User: What chemical problem does this site pose for a nanobody? The target is a Sutterella protein containing a cyanophage baseplate Pam3 plug gp18 domain.

Target sequence: MIRIPLQTLPNQEFSIVLDGQNCVINLRQMGGFLYLTLTADEVKICDSHVCRTMSPIPVWNTPDFAGRLFFLDSGGKSASPQYDALGDRFTLNYATEEEWRALTA

Starting nanobody: QVQLVESGGGLVQAGGSLRLSCGASGTEFDIESMGWYRQASGKQRELVASIFFGNLPLYADSVKGRFTISRDNAKNTVYLQMNSLKPEDTAVYYCKASGIYEVHLRAYWGQGTQVTVSS

Predicted starting complex, target first:
């Protein structure tokens, strides 16, 4: 399980290799909500998923993505992630499916 | 090149305790998580426990309440306190360290330490 580096920006898109998959992550702030789009090896895993603390991305296990993305609130309030505290209070994290099951069981 | 050195394995009676240690050296990047996996003879390697940035622990169901993972971030060292050991805990225990380097998830493994629990 790792923390994915983020910029404190209302919009950002970047690539990262996770467990051998070439992933593209897009984050877009729209009003009071942050939206995440994930592409893994050119397969769209989710499109404009509303980000919430400890909400798995993708919601359902799929053979097209090796694990789960999820946000944590280091402030301990389980607040919805907002762009102005990305990479500090709100962290985006990657877990393998095995790690995610261990975290949430 | 990262080197992981495990220690603290051995033979113990059921109900006993062991403490595993794993130190990481030679890193070219910040280690985000460290953890323990085990492989029993004839089985696939499985997660035992892992500890993530900010000291967030996670445990396999089979070890919850018996094992405790902790980390010294200044020394890049992870510890596994194993209490109430059972014969089914017998396995080779491997240390894993992982982080991001140049937009890649990198993972490193130790050589393993044998834990044997006799009845």

Expert: The site mixes greasy side chains with charges of both signs and an exposed strand edge, so a binder must cover the nonpolar surface while satisfying the polar groups beside it. The target's M1, I2, I16 and L18 are hydrophobic, R3 is positive, D19, E98 and E99 are negative, and V17 offers backbone hydrogen bonds.

All structures and changes in binding described here are predictions, not measurements. Numbering runs sequentially along each chain, with no antibody scheme.

User: Round 1 is S33→A in the nanobody's CDR1. What happens?

Expert: It is expected to hurt. S33 hydrogen-bonds to the backbone of target M1, whereas alanine has no hydroxyl and only grazes M1 and I2. Binder F52 also loses contact with target I2, R3 and N93, so the bond may help seat the neighboring loop.

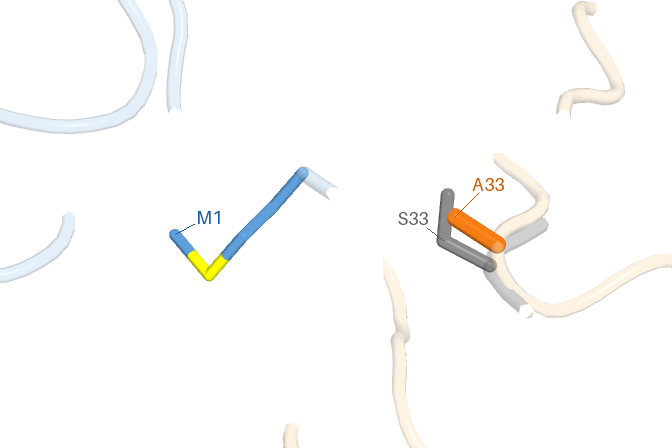
S33→A beside target M1, with the old side chain gray, the new one orange and target residues blue. Only one of the repeated predictions is pictured each time, with dashes for its possible hydrogen bonds; the text goes by what most predictions agree on, which may be fewer bonds.

User: Round 2 pairs E32→D in CDR1 with F52→M in CDR2.

Expert: The calculation strongly disfavors the pair. D32 keeps the salt bridge to target R3 and adds a bond to its backbone, while binder Y37 gains one to target E99. But F52 lies against target M1, I2, R3 and N93, and methionine keeps only R3 and N93. That lost cover may be the cost, though this round cannot separate the mutations.

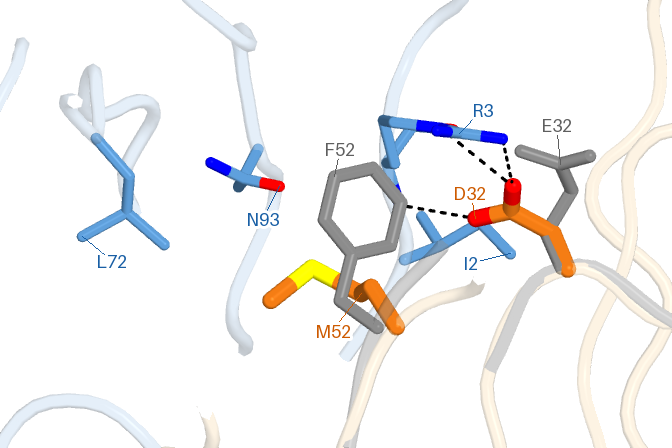
E32→D and F52→M near target I2, R3, L72 and N93, with the old binder laid onto the new pose.

User: What about I100→T, in CDR3, for round 3?

Expert: The modelled interaction gets much weaker. I100 rests on target I2 and I16, and with threonine no reliable binding arrangement emerges. A hydroxyl is probably a poor fit between these greasy side chains.

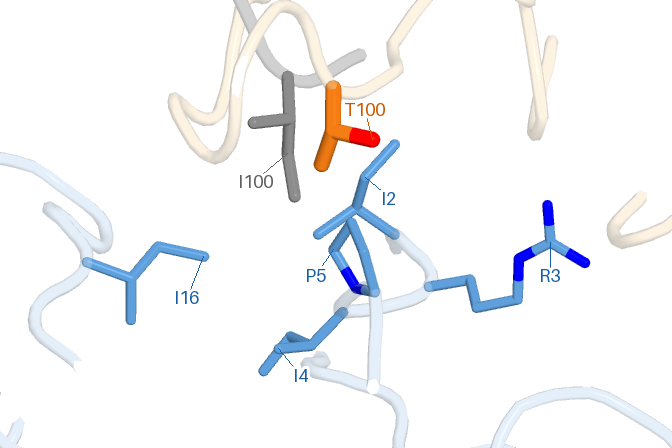
I100→T with target I2, P5 and I16.

User: Round 4 is F53→I, in CDR2.

Expert: This is expected to hurt considerably. The F53 ring lies against target R3, as aromatic rings often do with arginine, while isoleucine makes no lasting contact with the target.

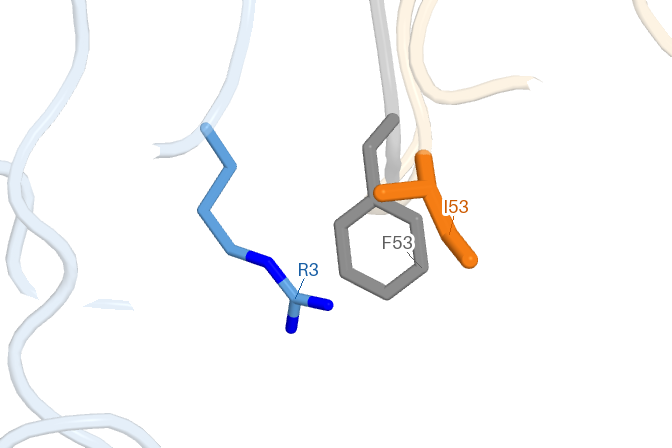
F53→I beside target R3.

User: And S98→Y, in CDR3, for round 5?

Expert: It is heavily disfavored by the calculation. S98 only brushes target I2, and the tyrosine variant cannot be placed with confidence. There may be no room for a ring.

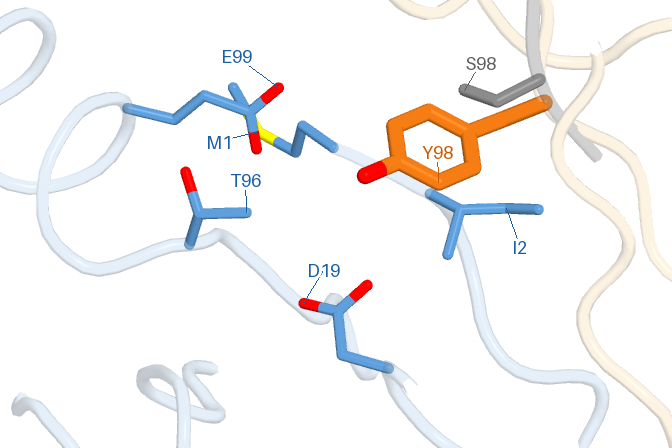
S98→Y among target M1, I2, D19 and E99.

User: Round 6 brings E32→W.

Expert: Predicted binding falls sharply. E32 touches target I2 and forms a salt bridge with R3. Tryptophan removes the charge and adds bulk, either of which could explain why the model finds no dependable fit.

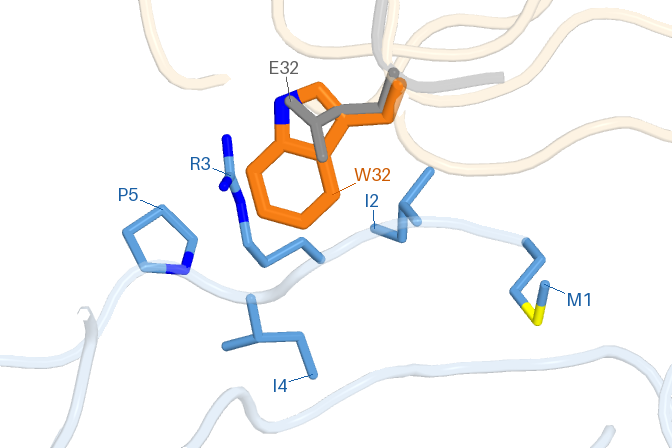
E32→W near target I2 and R3, with the variant laid onto the earlier design's pose.

User: How does L105→Y, in CDR3, fare in round 7?

Expert: The calculation disfavors it by a wide margin. L105 nestles among target I2, L18 and Y94, and its backbone bonds to that of V17. Tyrosine leaves the complex uncertain, perhaps because a rigid ring with a polar tip cannot fit that hollow.

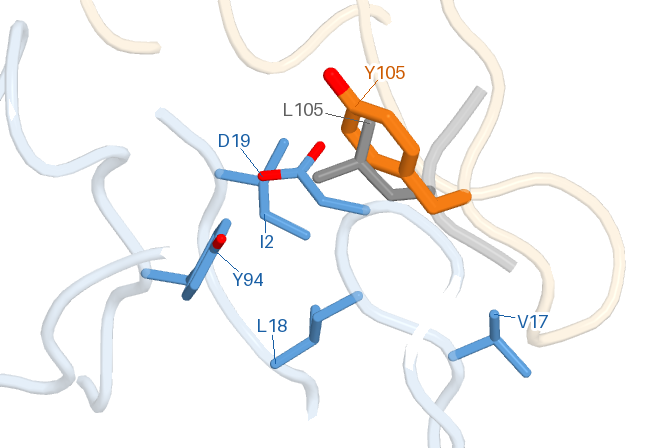
L105→Y near target I2, V17, L18 and Y94, with the variant laid onto the earlier design's pose.

User: Round 8 combines L58→I in CDR2 with H104→R in CDR3.

Expert: The modelled interaction gets stronger, and this becomes the current lead. L58 touches target M1, whereas I58 meets the helix carrying E99, A102 and L103. R104 lies against target V17, as histidine does. The helix packing is the visible difference, but neither mutation is tested alone.

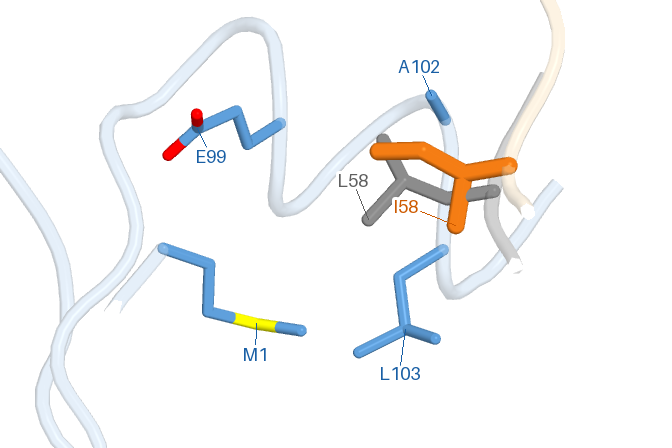
L58→I with target M1, E99, A102 and L103.

User: Round 9 is S98→Y again, now on the current lead.

Expert: Again it is expected to hurt badly. Serine's light touch on target I2 gives way to a complex the model cannot settle. The same result in both backgrounds supports the idea of limited space.

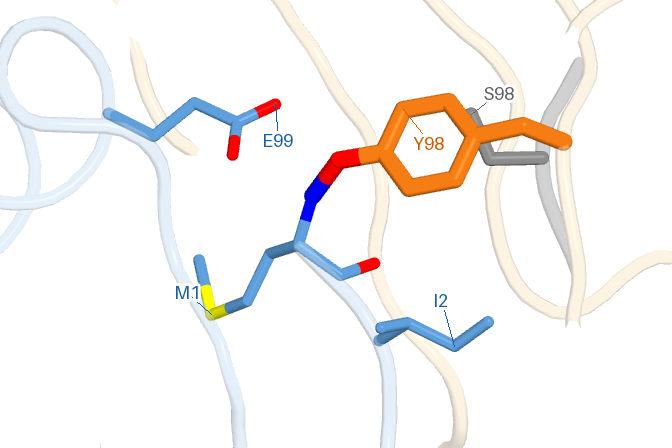
S98→Y with target M1, I2 and E99.

User: What does A107→N, in CDR3, do in round 10?

Expert: The calculation favors it, so it joins the current lead. Alanine has no stable contact with the target, but asparagine reaches target D19 and hydrogen-bonds to it. An amide is a natural donor for a carboxylate, which likely explains the gain.

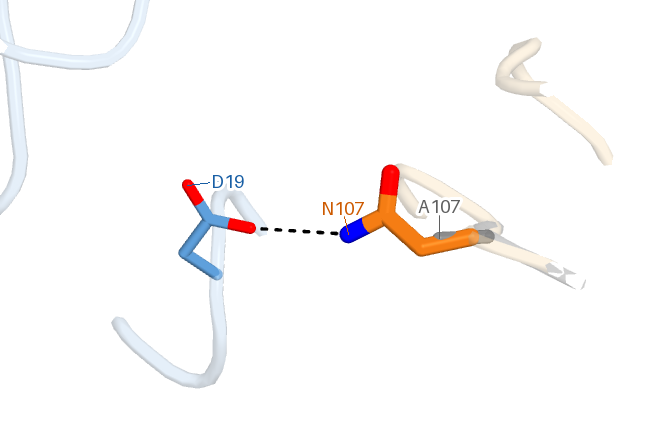
A107→N beside target D19.

User: Round 11 is K96→D, at the base of CDR3.

Expert: The modelled interaction weakens greatly. K96 only skims target E99, yet aspartate yields no trustworthy complex. The reversed charge may repel that glutamate or unsettle the loop.

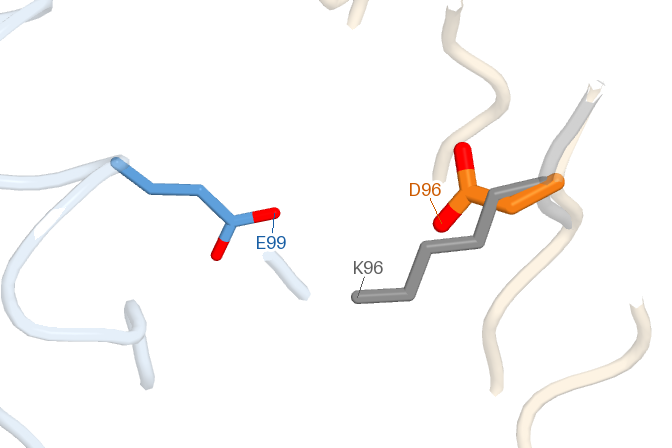
K96→D near target E99, with the variant laid onto the earlier design's pose.

User: Round 12 takes E32→D by itself.

Expert: It is expected to help and is carried forward. In the current lead, E32 already touches target I2 and R3, with both a salt bridge and a bond to the R3 backbone. Aspartate keeps all of this, and binder Y37 gains a hydrogen bond to target E99. The shorter side chain may seat the nanobody better. This casts suspicion on F52→M in round 2, although the background differs.

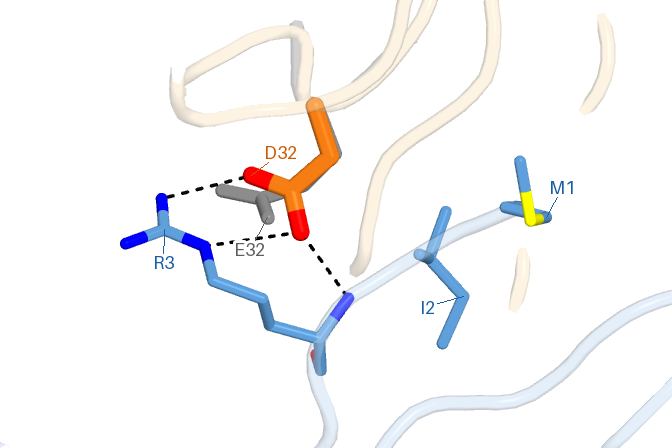
E32→D with target M1, I2 and R3.

User: Round 13 makes F52→M, I100→V and L105→M together.

Expert: Predicted binding is about unchanged, and the current lead stays. M52 loses target R3, V100 loses P5, and the salt bridge from binder D32 to R3 disappears. M105 preserves leucine's contacts with target I2, V17, L18, D19 and Y94, and binder S33 settles against M1. Gains and losses may cancel, but methionine at 52 is evidently not always costly.

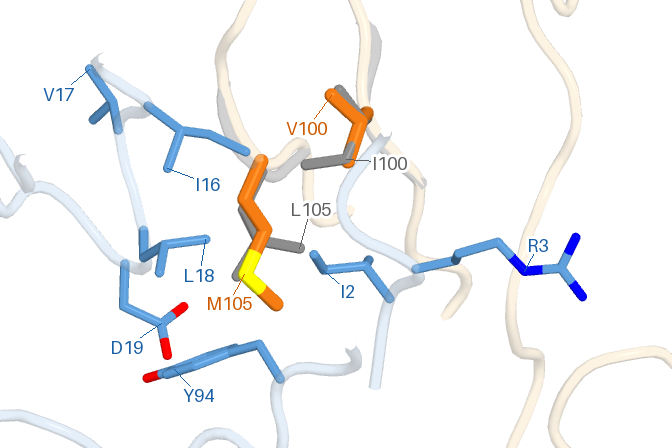
I100→V and L105→M with target I2, I16, L18 and Y94.

User: What about D32→Y with F52→P in round 14?

Expert: Together they are strongly disfavored by the calculation. Y32 makes no persistent contact, giving up target I2 and R3, and proline retains only M1 from the patch F52 covers. Farther away, binder I58 loses target E99 and binder V103 loses I16. Either mutation could be responsible.

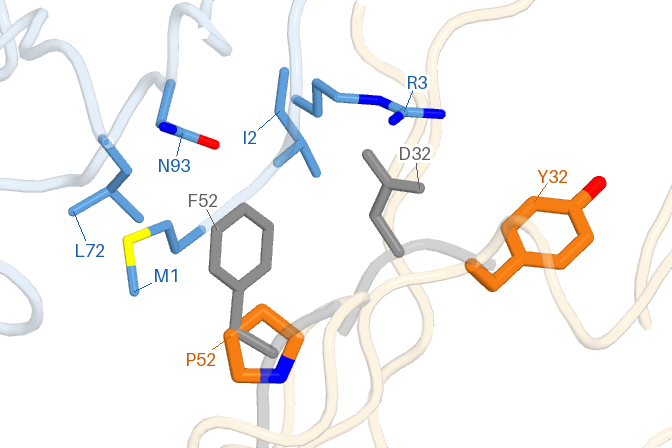
D32→Y and F52→P with target M1, I2, R3 and N93.

User: Round 15 groups I100→V, V103→Y and L105→M, all in CDR3.

Expert: The modelled interaction strengthens, and all three enter the current lead. Y103 keeps valine's contact with target I16 and its backbone bond to V17, while extending over P5 and F14. V100 gives up I16 but holds I2 and P5, M105 keeps leucine's contacts, and binder F52 gains target L72.

The ring's wider hydrophobic reach is a plausible cause. However, this design differs from round 13 at both 52 and 103, so tyrosine cannot take sole credit.

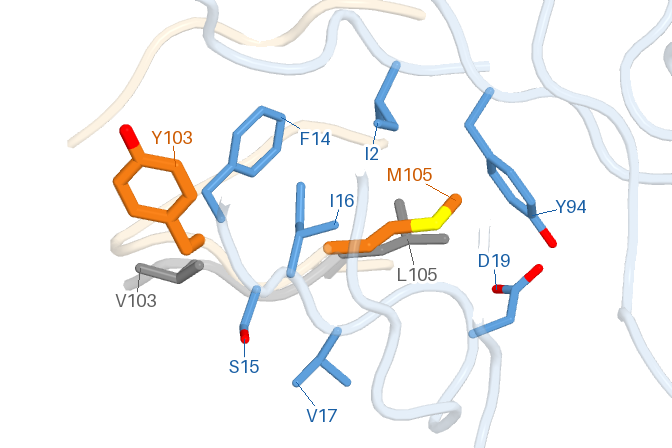
V103→Y and L105→M with target I2, F14, I16, V17 and Y94.

User: Next, round 16 has F52→R and V100→L.

Expert: These are expected to hurt a great deal. F52 covers target M1, I2, R3, L72 and N93, and V100 touches I2 and P5, but the variant has no convincing placement. Arginine may repel target R3, or leucine's different branching may fit poorly.

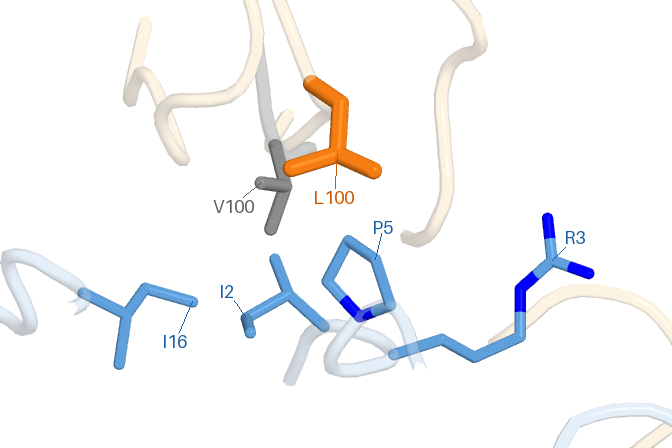
V100→L near target I2, P5 and I16, with the variant laid onto the earlier design's pose.

User: And F53→D in round 17?

Expert: The calculation sees little difference, so F53 stays. Aspartate loses the ring's contact with target R3 and forms no stable replacement, and binder D32 loses its salt bridge. Isoleucine also loses R3 in round 4, in an earlier background, at a large predicted cost. The contacts do not explain the contrast.

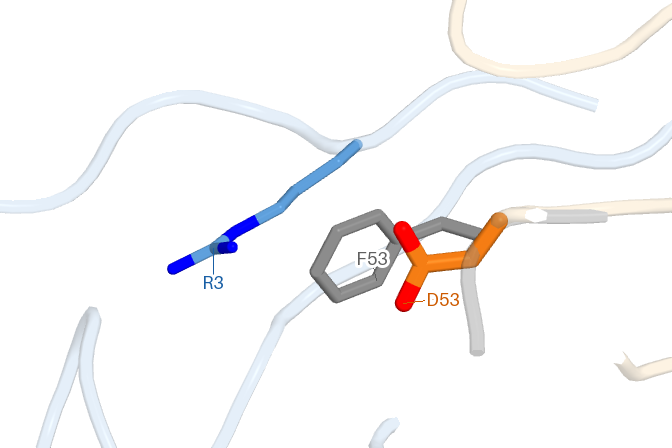
F53→D beside target R3.

User: Round 18 joins S33→W with Y59→H, in CDR2.

Expert: The modelled interaction becomes far weaker. W33 leans on target M1 but loses serine's hydrogen bond, and H59 gives up tyrosine's faint contact with target A102. Binder K96 gains a salt bridge to target E99, yet binder L56 and I58 lose L103 and E99, respectively. Tryptophan may push the nanobody out of position, though histidine could contribute.

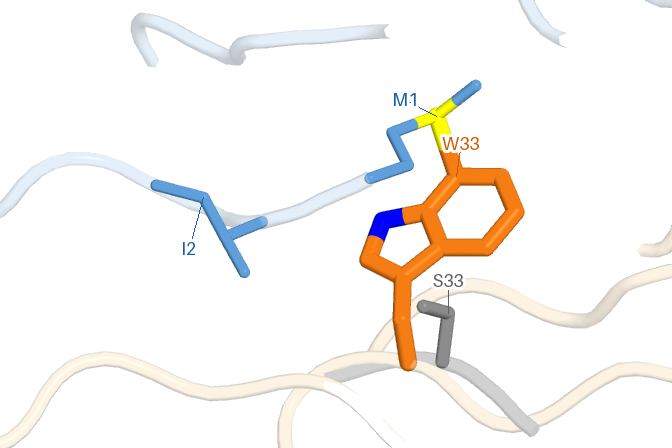
S33→W with target M1 and I2.

User: Round 19 is D32→P with S33→L.

Expert: The calculation weighs heavily against them. These side chains can supply neither the salt bridge to target R3 nor the hydrogen bond to M1, and no credible complex results. Proline may also distort CDR1.

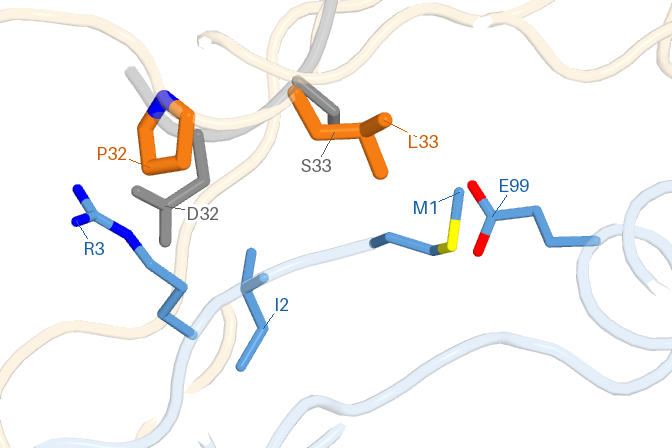
D32→P and S33→L near target M1, I2 and R3, with the variant laid onto the earlier design's pose.

User: Which design is best overall, and what does this target want?

Expert: The round 15 design, carrying E32→D, L58→I, I100→V, V103→Y, H104→R, L105→M and A107→N. It is predicted to bind far better than the start, with a confidently modelled interface.

Final nanobody: QVQLVESGGGLVQAGGSLRLSCGASGTEFDIDSMGWYRQASGKQRELVASIFFGNLPIYADSVKGRFTISRDNAKNTVYLQMNSLKPEDTAVYYCKASGVYEYRMRNYWGQGTQVTVSS

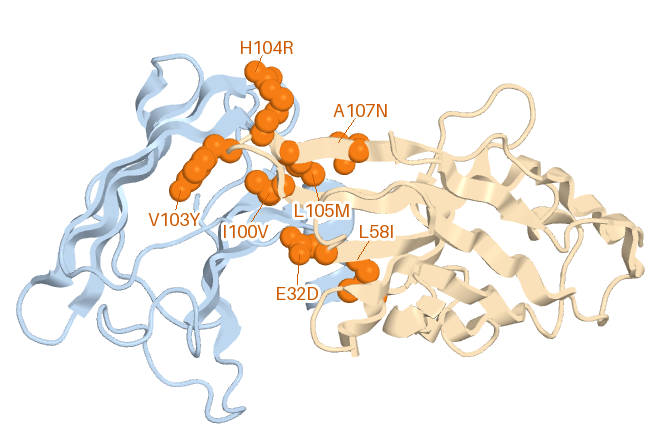
The whole final complex, with the target pale blue, the binder pale orange and side chains that differ from the start as orange spheres.

At the target's N-terminus, the predictions favor a short acid at binder position 32 for R3, serine at 33 for the M1 backbone, and phenylalanine at 52 over the surrounding patch. Position 53 is less clear, accepting phenylalanine or aspartate.

Along the target's strand, they favor CDR3 backbone pairing with V17, with valine or isoleucine at 100 and leucine or methionine at 105 against target I2. The best design adds tyrosine at 103 over P5, F14 and I16, and asparagine at 107 as a donor to D19. On the target's helix, binder L47, L56 and I58 supply packing, while Y37 bonds to E99.

The predictions argue against alanine at 33, isoleucine at 53, aspartate at 96, threonine at 100, and large rings at 32, 98 or 105. Proline at 32 or 52, bulk at 33, arginine at 52, histidine at 59 and leucine at 100 are also suspect, though each appears only alongside another mutation.